Student: The target is a cyclophilin TM1367-like domain-containing protein from the Asgard group.

Target sequence: MIGVNYHIKMIIPNKGEINAELIRIKAPQLTEQLVRILPLNTRAIRRGNIFLIPINQTFGIEKPIKKVKKSDLVYDPKSQAILIILENTELDFRVAQIGTVVKNLELIQKLKTTVGVRIESLNQ

Starting minibinder sequence: MPAYGLSLEDIVRELRRRRIGDREFLPFLAELKRRGIVRTEEAEWAVIEAYVEAENRILDRLFPDR

Predicted starting complex, target first:
């Protein structure tokens, strides 16, 4: 681990892995809290142009936004979930940007079903 | 036969019968872990995958061409 950010992977059994970078300057407390609950086994659910990953954690949000871009990784406090944004859009609700998908976004763009997912920290 | 109320598959079926939504599933799973019903990583994955399969079966029935 060389940079100032955390790296995580999201493993979808029998389908592959997605890598994401948590960008601490955007949500310093939230990214630290997220890493502390990993590893986590959960589901990823397709909802229109987002994938919703429930984490069952109530985190406070800083610097809430509604305009999001493809590949953004955001936290939605109302659903207690991480969302992966699949297309640029403006949400009807406020989220906290926490990072971005850096590898293999196309894997989940093609998924039309709910899948199991394991989220892990990447170690150096 | 109703003699099997303790299996993990029965528990997930009951979860689906009660229409537990996205926000309720992980708290339910955590409760199973607290009660010692789910004690291993394999058991946890079995519950997750059973719920995923049930959810996808419903979607396949509603949207058979997907």
């Amino acid at each position: 681990m060389i940079g100032v950010n955390y790296h995580i992977k999201m493993i979808i059994p029998n389908k592959g892995e997605i890598n994401a970078e948590l960008i601490r300057i955007k949500a310093p407390q939230l990214t630290e809290q997220l890493v502390r609950i990993l590893p986590l086994n959960t589901r990823a659910i397709r909802r229109g142009n987002i994938f919703l990953i429930p984490i069952n954690q109530t985190f406070g949000i800083e610097k809430p936004i509604k305009k999001v871009k493809k590949s953004d990784l955001v936290y939605d406090p109302k659903s207690q979930a991480i969302l992966i944004i699949l297309e640029n859009t403006e949400l009807d609700f406020r989220v906290a940007q926490i990072g971005t998908v850096v590898k293999n976004l196309e894997l989940i763009q093609k998924l039309k079903t709910t899948v199991g997912v394991r989220i892990e920290s990447l170690n150096q | 036969m109703p003699a099997y109320g303790l299996s993990l598959e029965d528990i997930v079926r009951e979860l689906r019968r009660r229409r537990i939504g996205d926000r309720e599933f992980l708290p339910f799973l955590a409760e199973l872990k607290r009660r010692g019903i789910v004690r291993t990583e394999e058991a946890e994955w079995a519950v997750i995958e059973a719920y995923v399969e049930a959810e996808n079966r419903i979607l396949d029935r509603l949207f058979p061409d997907r």

Tutor: Every structure and outcome here comes from computational prediction, with nothing measured in a lab.

Student: What does N56->S do in the binder's third helix?

Tutor: The starting design has no reliable placement on the target, so N56 has no contacts to name. The variant scores below it and is also unplaced, which leaves the loss unexplained. The start remains the parent, the best design so far.

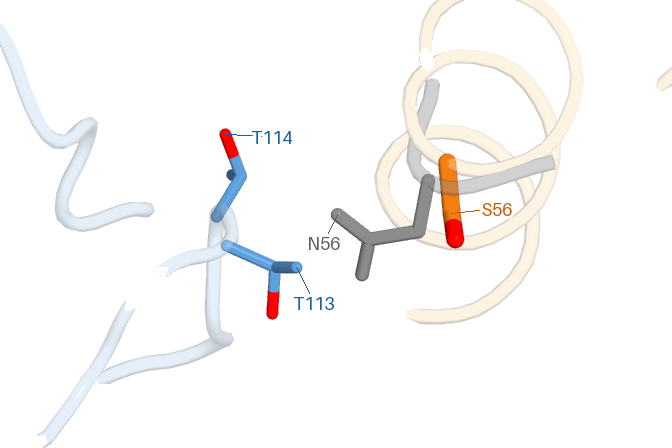
Binder N56->S with target T113 and T114, showing the old side chain in gray, the new one in orange and target residues in blue. Throughout, dashed lines are the polar contacts of just the one model drawn; a bond that most other predictions lack is treated as absent in the text.

Student: And I48->T, in the same helix?

Tutor: The partners of I48 are unknown in this parent. Predicted binding is weaker with threonine, and the binder still has no dependable position.

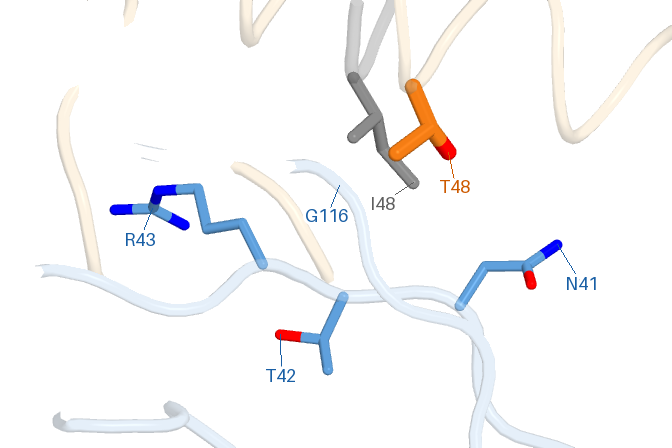
Binder I48->T with target N41, T42, R43 and G116.

Student: What about a ring there, with I48->H?

Tutor: That is a predicted loss too. Histidine changes both shape and polarity, but the pose is too uncertain to say which matters.

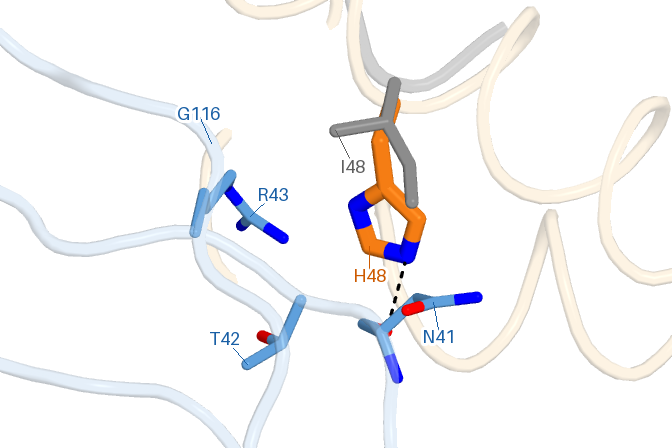
Binder I48->H with target N41, T42, R43 and G116.

Student: How does V52->F fare, one helical turn along?

Tutor: V52 has no assignable contacts either. The replacement is computed to be unfavorable, and the larger hydrophobic side chain leaves the placement unresolved.

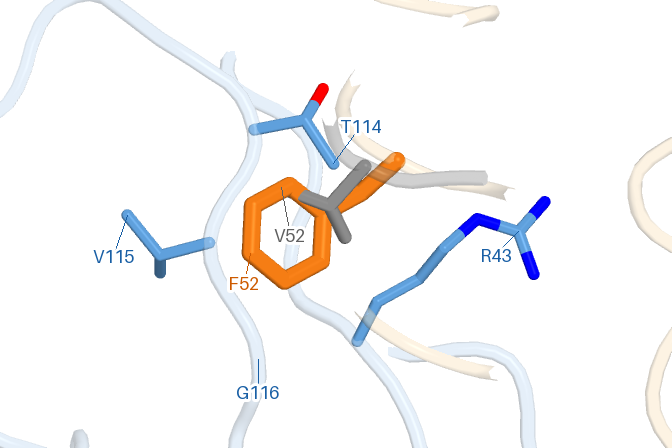
Binder V52->F with target R43, T114, V115 and G116.

Student: What if the binder takes on a positive charge through I48->R?

Tutor: The variant scores below the parent, so isoleucine stays. Neither design has a trustworthy pose from which to read a cause.

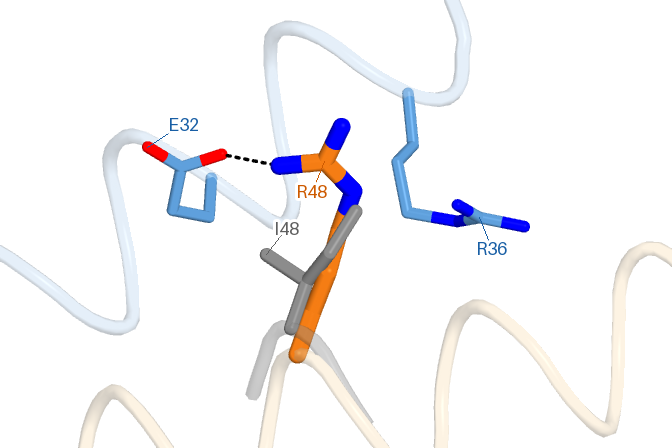
Binder I48->R with target E32 and R36, the old binder overlaid on the new pose.

Student: What comes of R17->E, in the first helix?

Tutor: R17 has no known partner. Reversing its charge gives a predicted gain, and this variant becomes the parent. The binder now has a defined pose, yet E17 makes no consistent contact with the target. The effect may be indirect, perhaps through overall charge, since the binding site carries several arginines.

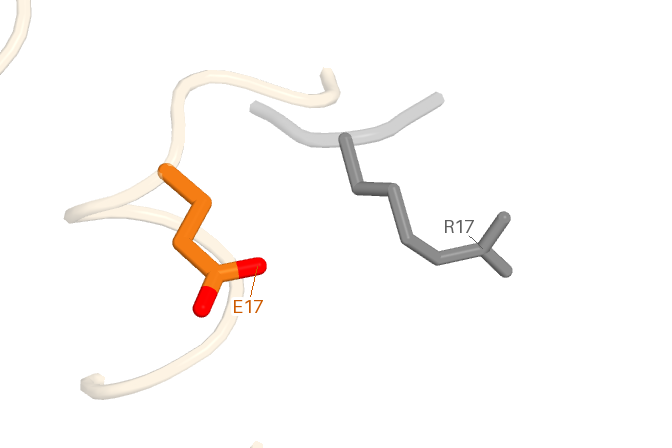
Binder R17->E, the old binder overlaid on the new pose, with no target residue near enough to draw.

Student: In this parent's second helix, F25 only grazes target R43. What does F25->M do?

Tutor: Predicted binding is much stronger, and the replacement is carried forward. M25 rests against target T42 and R43, probably because a flexible chain fits where a rigid ring cannot. The gain comes even though binder D22 loses its salt bridges to target R43 and R47, and binder R66 leaves target T113.

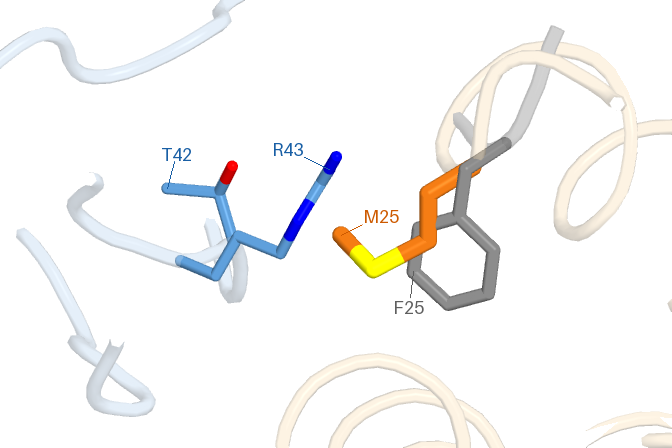
Binder F25->M with target T42 and R43.

Student: With that methionine lying against target T42 and R43, what about M25->E?

Tutor: It brings a large predicted loss. E25 still touches R43 and forms a salt bridge with it, but the T42 contact goes. Nonpolar packing across both residues seems to be worth more here than a charge pair.

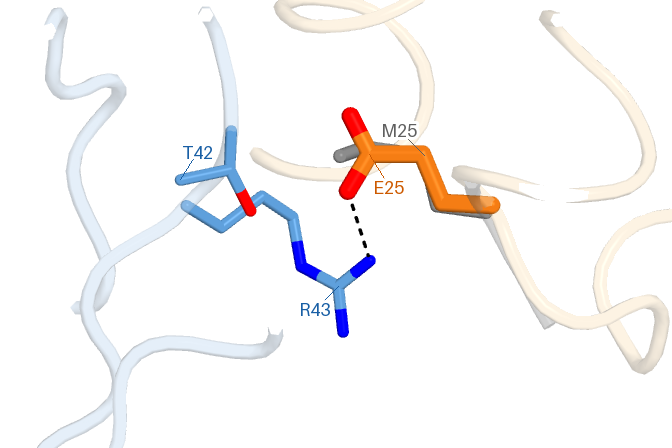
Binder M25->E with target T42 and R43.

Student: Binder E55, in the third helix, lies against target R43 and T114, with a salt bridge to the former and a hydrogen bond to the latter. How does E55->A compare?

Tutor: It scores below the parent. Alanine keeps only the packing with T114. Binder V52 also loses touch with target R43, while binder W45 picks up target R118. That new contact apparently cannot make up for glutamate's reach and polar bonds.

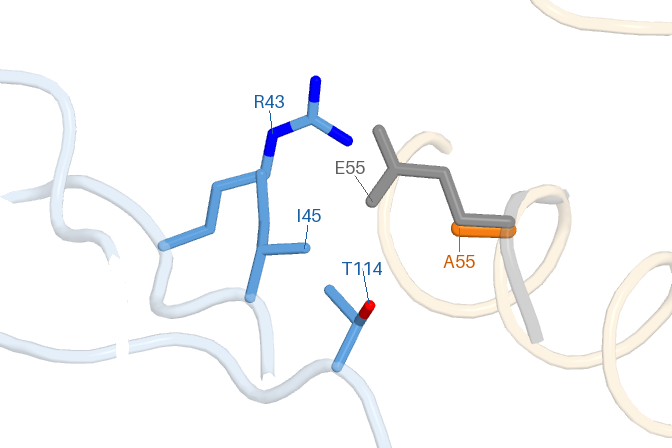
Binder E55->A with target R43, I45 and T114.

Student: L26, in the binder's second helix, nestles against target T42, P54, I55 and N56. What happens with L26->Y?

Tutor: The replacement is computed to be strongly unfavorable. Tyrosine keeps target I55 and N56 and reaches L40, but gives up T42 and P54. Its ring is probably too bulky to sit where leucine does.

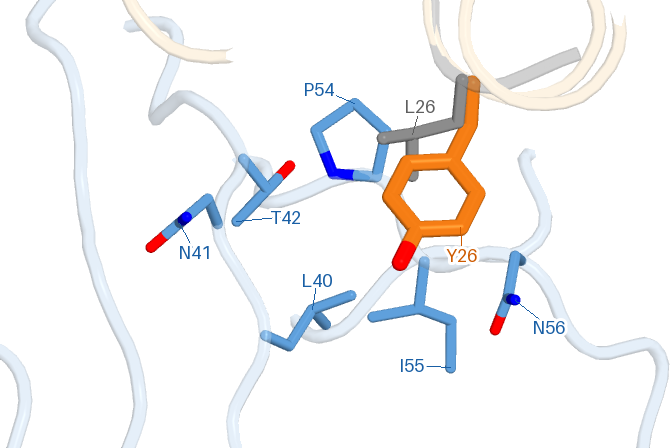
Binder L26->Y with target L40, N41, T42, P54, I55 and N56.

Student: In the current parent, I48 leans on target N41. What does I48->T do in this setting?

Tutor: Predicted binding is much weaker, and the binder no longer has a reliable placement. Threonine is branched like isoleucine but smaller and polar, which suggests that nonpolar bulk matters here.

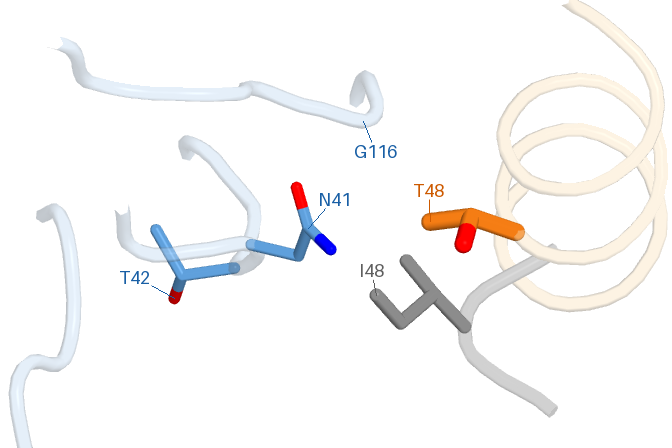
Binder I48->T with target N41, T42 and G116.

Student: Binder N56 now touches target T113 and T114 and hydrogen-bonds to the T114 backbone. What about N56->D?

Tutor: That gives a predicted loss. Aspartate retains only the T113 contact. Asparagine's amide can donate a hydrogen bond and the similarly shaped carboxylate cannot, which may be why the link to T114 disappears.

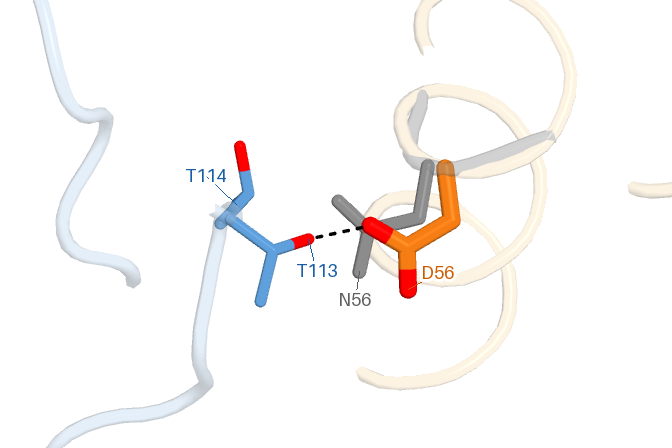
Binder N56->D with target T113 and T114.

Student: E44, in the binder's third helix, touches target N41 and hydrogen-bonds to it. How does E44->D turn out?

Tutor: It scores far below the parent, and the pose becomes uncertain. The charge is the same but the side chain is one carbon shorter, so reaching N41 is likely what counts.

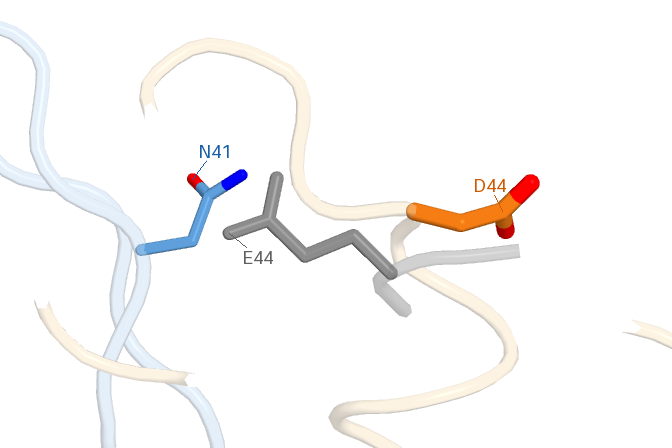
Binder E44->D with target N41.

Student: Returning to binder I48 and its contact with target N41, what does I48->S do?

Tutor: The predicted loss is large, with no dependable pose left. Serine removes most of the nonpolar side chain, which may support the interface, the binder's own helix packing, or both.

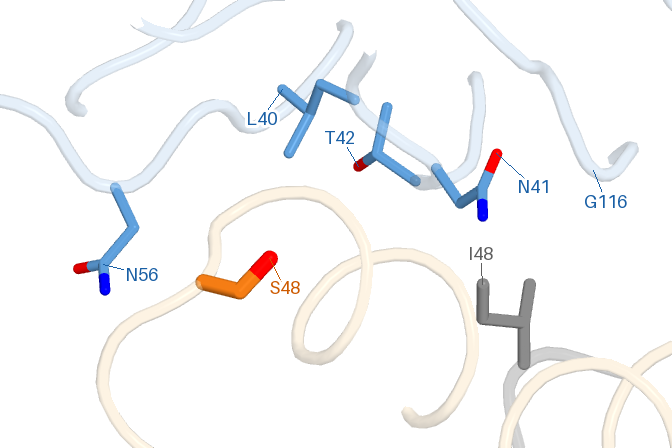
Binder I48->S overlaid on the parent's pose, with target L40, N41, T42, N56 and G116.

Student: And I48->Q, which puts a longer side chain beside target N41?

Tutor: That is computed to be highly unfavorable, and the placement is again unclear. Length alone does not seem to substitute for isoleucine's hydrophobic shape, a reading that fits threonine, serine, histidine and arginine all scoring below it too.

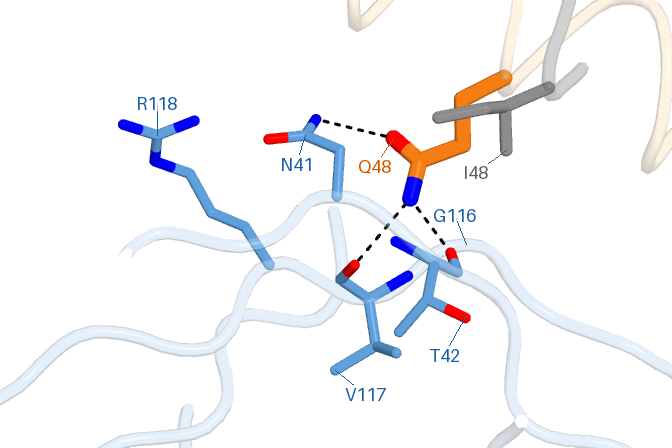
Binder I48->Q with target N41, T42, G116, V117 and R118.

Student: What does L26->S do to the binder leucine that spans target T42, P54, I55 and N56?

Tutor: Predicted binding is weaker, so leucine stays. Serine reaches only target N56 and is probably too small and polar to cover the patch. The loss is milder than with tyrosine, so underfilling this spot may cost less than crowding it.

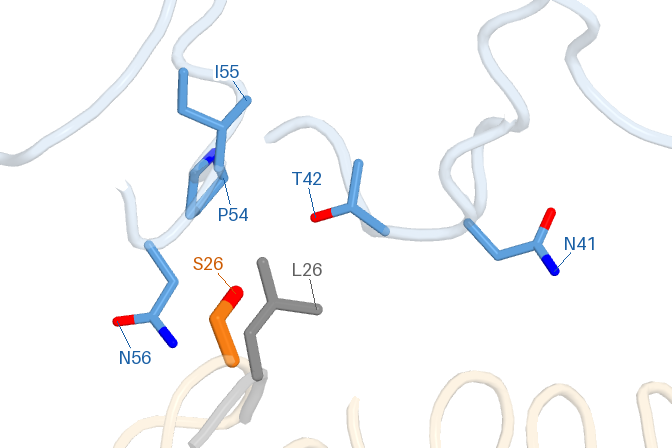
Binder L26->S with target N41, T42, P54, I55 and N56.

Student: Y51, in the binder's third helix, just brushes target R43. What is the effect of Y51->A?

Tutor: The variant scores above the parent and takes its place. Alanine also hardly meets R43, but the loop between the binder's first two helices gains contacts. Its G21 makes a backbone hydrogen bond with target R43, and its D22 settles against target I45. Removing the ring may let that loop approach, even though binder R19 comes near the like-charged target R47.

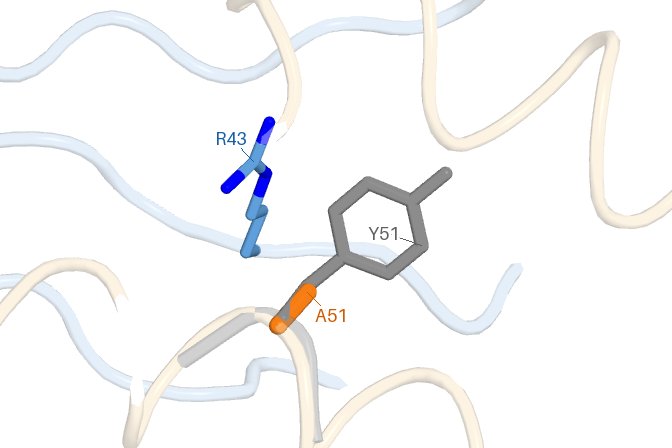
Binder Y51->A with target R43.

Student: Binder E44 still has its contact and hydrogen bond with target N41. What about E44->A?

Tutor: Predicted binding is much weaker, so the parent stands. The variant cannot be placed reliably. Since aspartate also brings a large loss, this position appears to need both glutamate's length and its hydrogen-bonding tip.

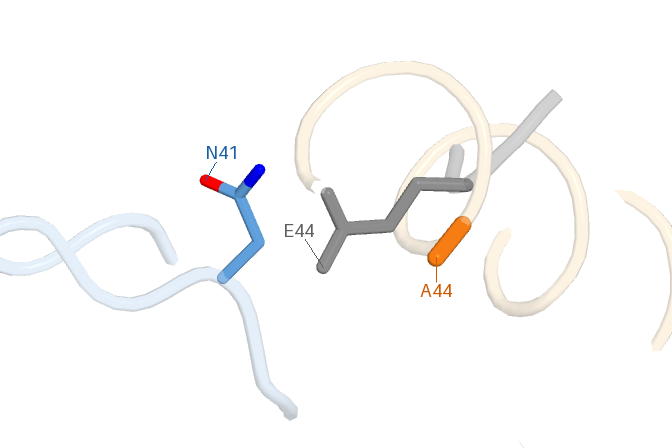
Binder E44->A overlaid on the parent's pose, with target N41.

Student: Which design is best overall?

Tutor: The one carrying R17->E, F25->M and Y51->A. It scores far above the start, and its interface is predicted with confidence.

Its sequence is: MPAYGLSLEDIVRELRERRIGDREMLPFLAELKRRGIVRTEEAEWAVIEAAVEAENRILDRLFPDR

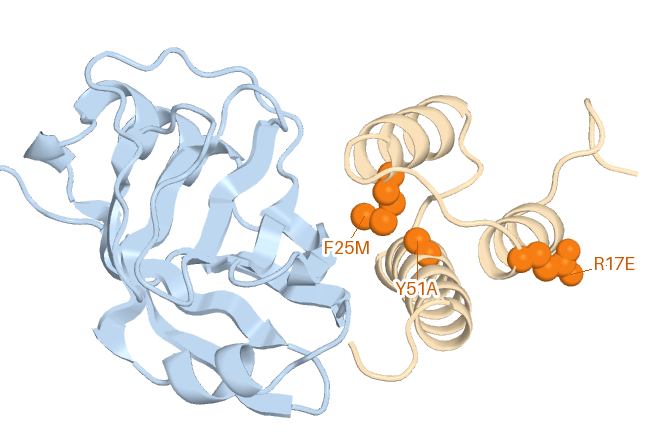
The final complex, with the target pale blue, the binder pale orange and side chains that differ from the start as orange spheres.

Student: So what does this target want from a binder?

Tutor: The predictions favor a binder that covers the target strand holding N41, T42 and R43. In the binder's second helix, that means medium-sized nonpolar side chains: methionine at 25 against target T42 and R43, and leucine at 26 reaching from target T42 to P54, I55 and N56.

In the third helix, they favor glutamate at 44 and isoleucine at 48 beside target N41, glutamate at 55 pairing with target R43 and R47, and asparagine at 56 bonding to the backbone of target T114. Binder W45 and V52 add packing along target T114 to V117, though W45 is never varied and V52 only before there is a clear pose. Alanine at 51 and glutamate at 17 seem to help indirectly.

The predictions disfavor the aromatic rings tried at binder positions 25, 26, 51 and 52, polar or charged side chains at 48, and shorter ones at 26, 44, 55 or 56. They also argue against adding an acid at 25 or 56, where it costs existing packing or a hydrogen bond.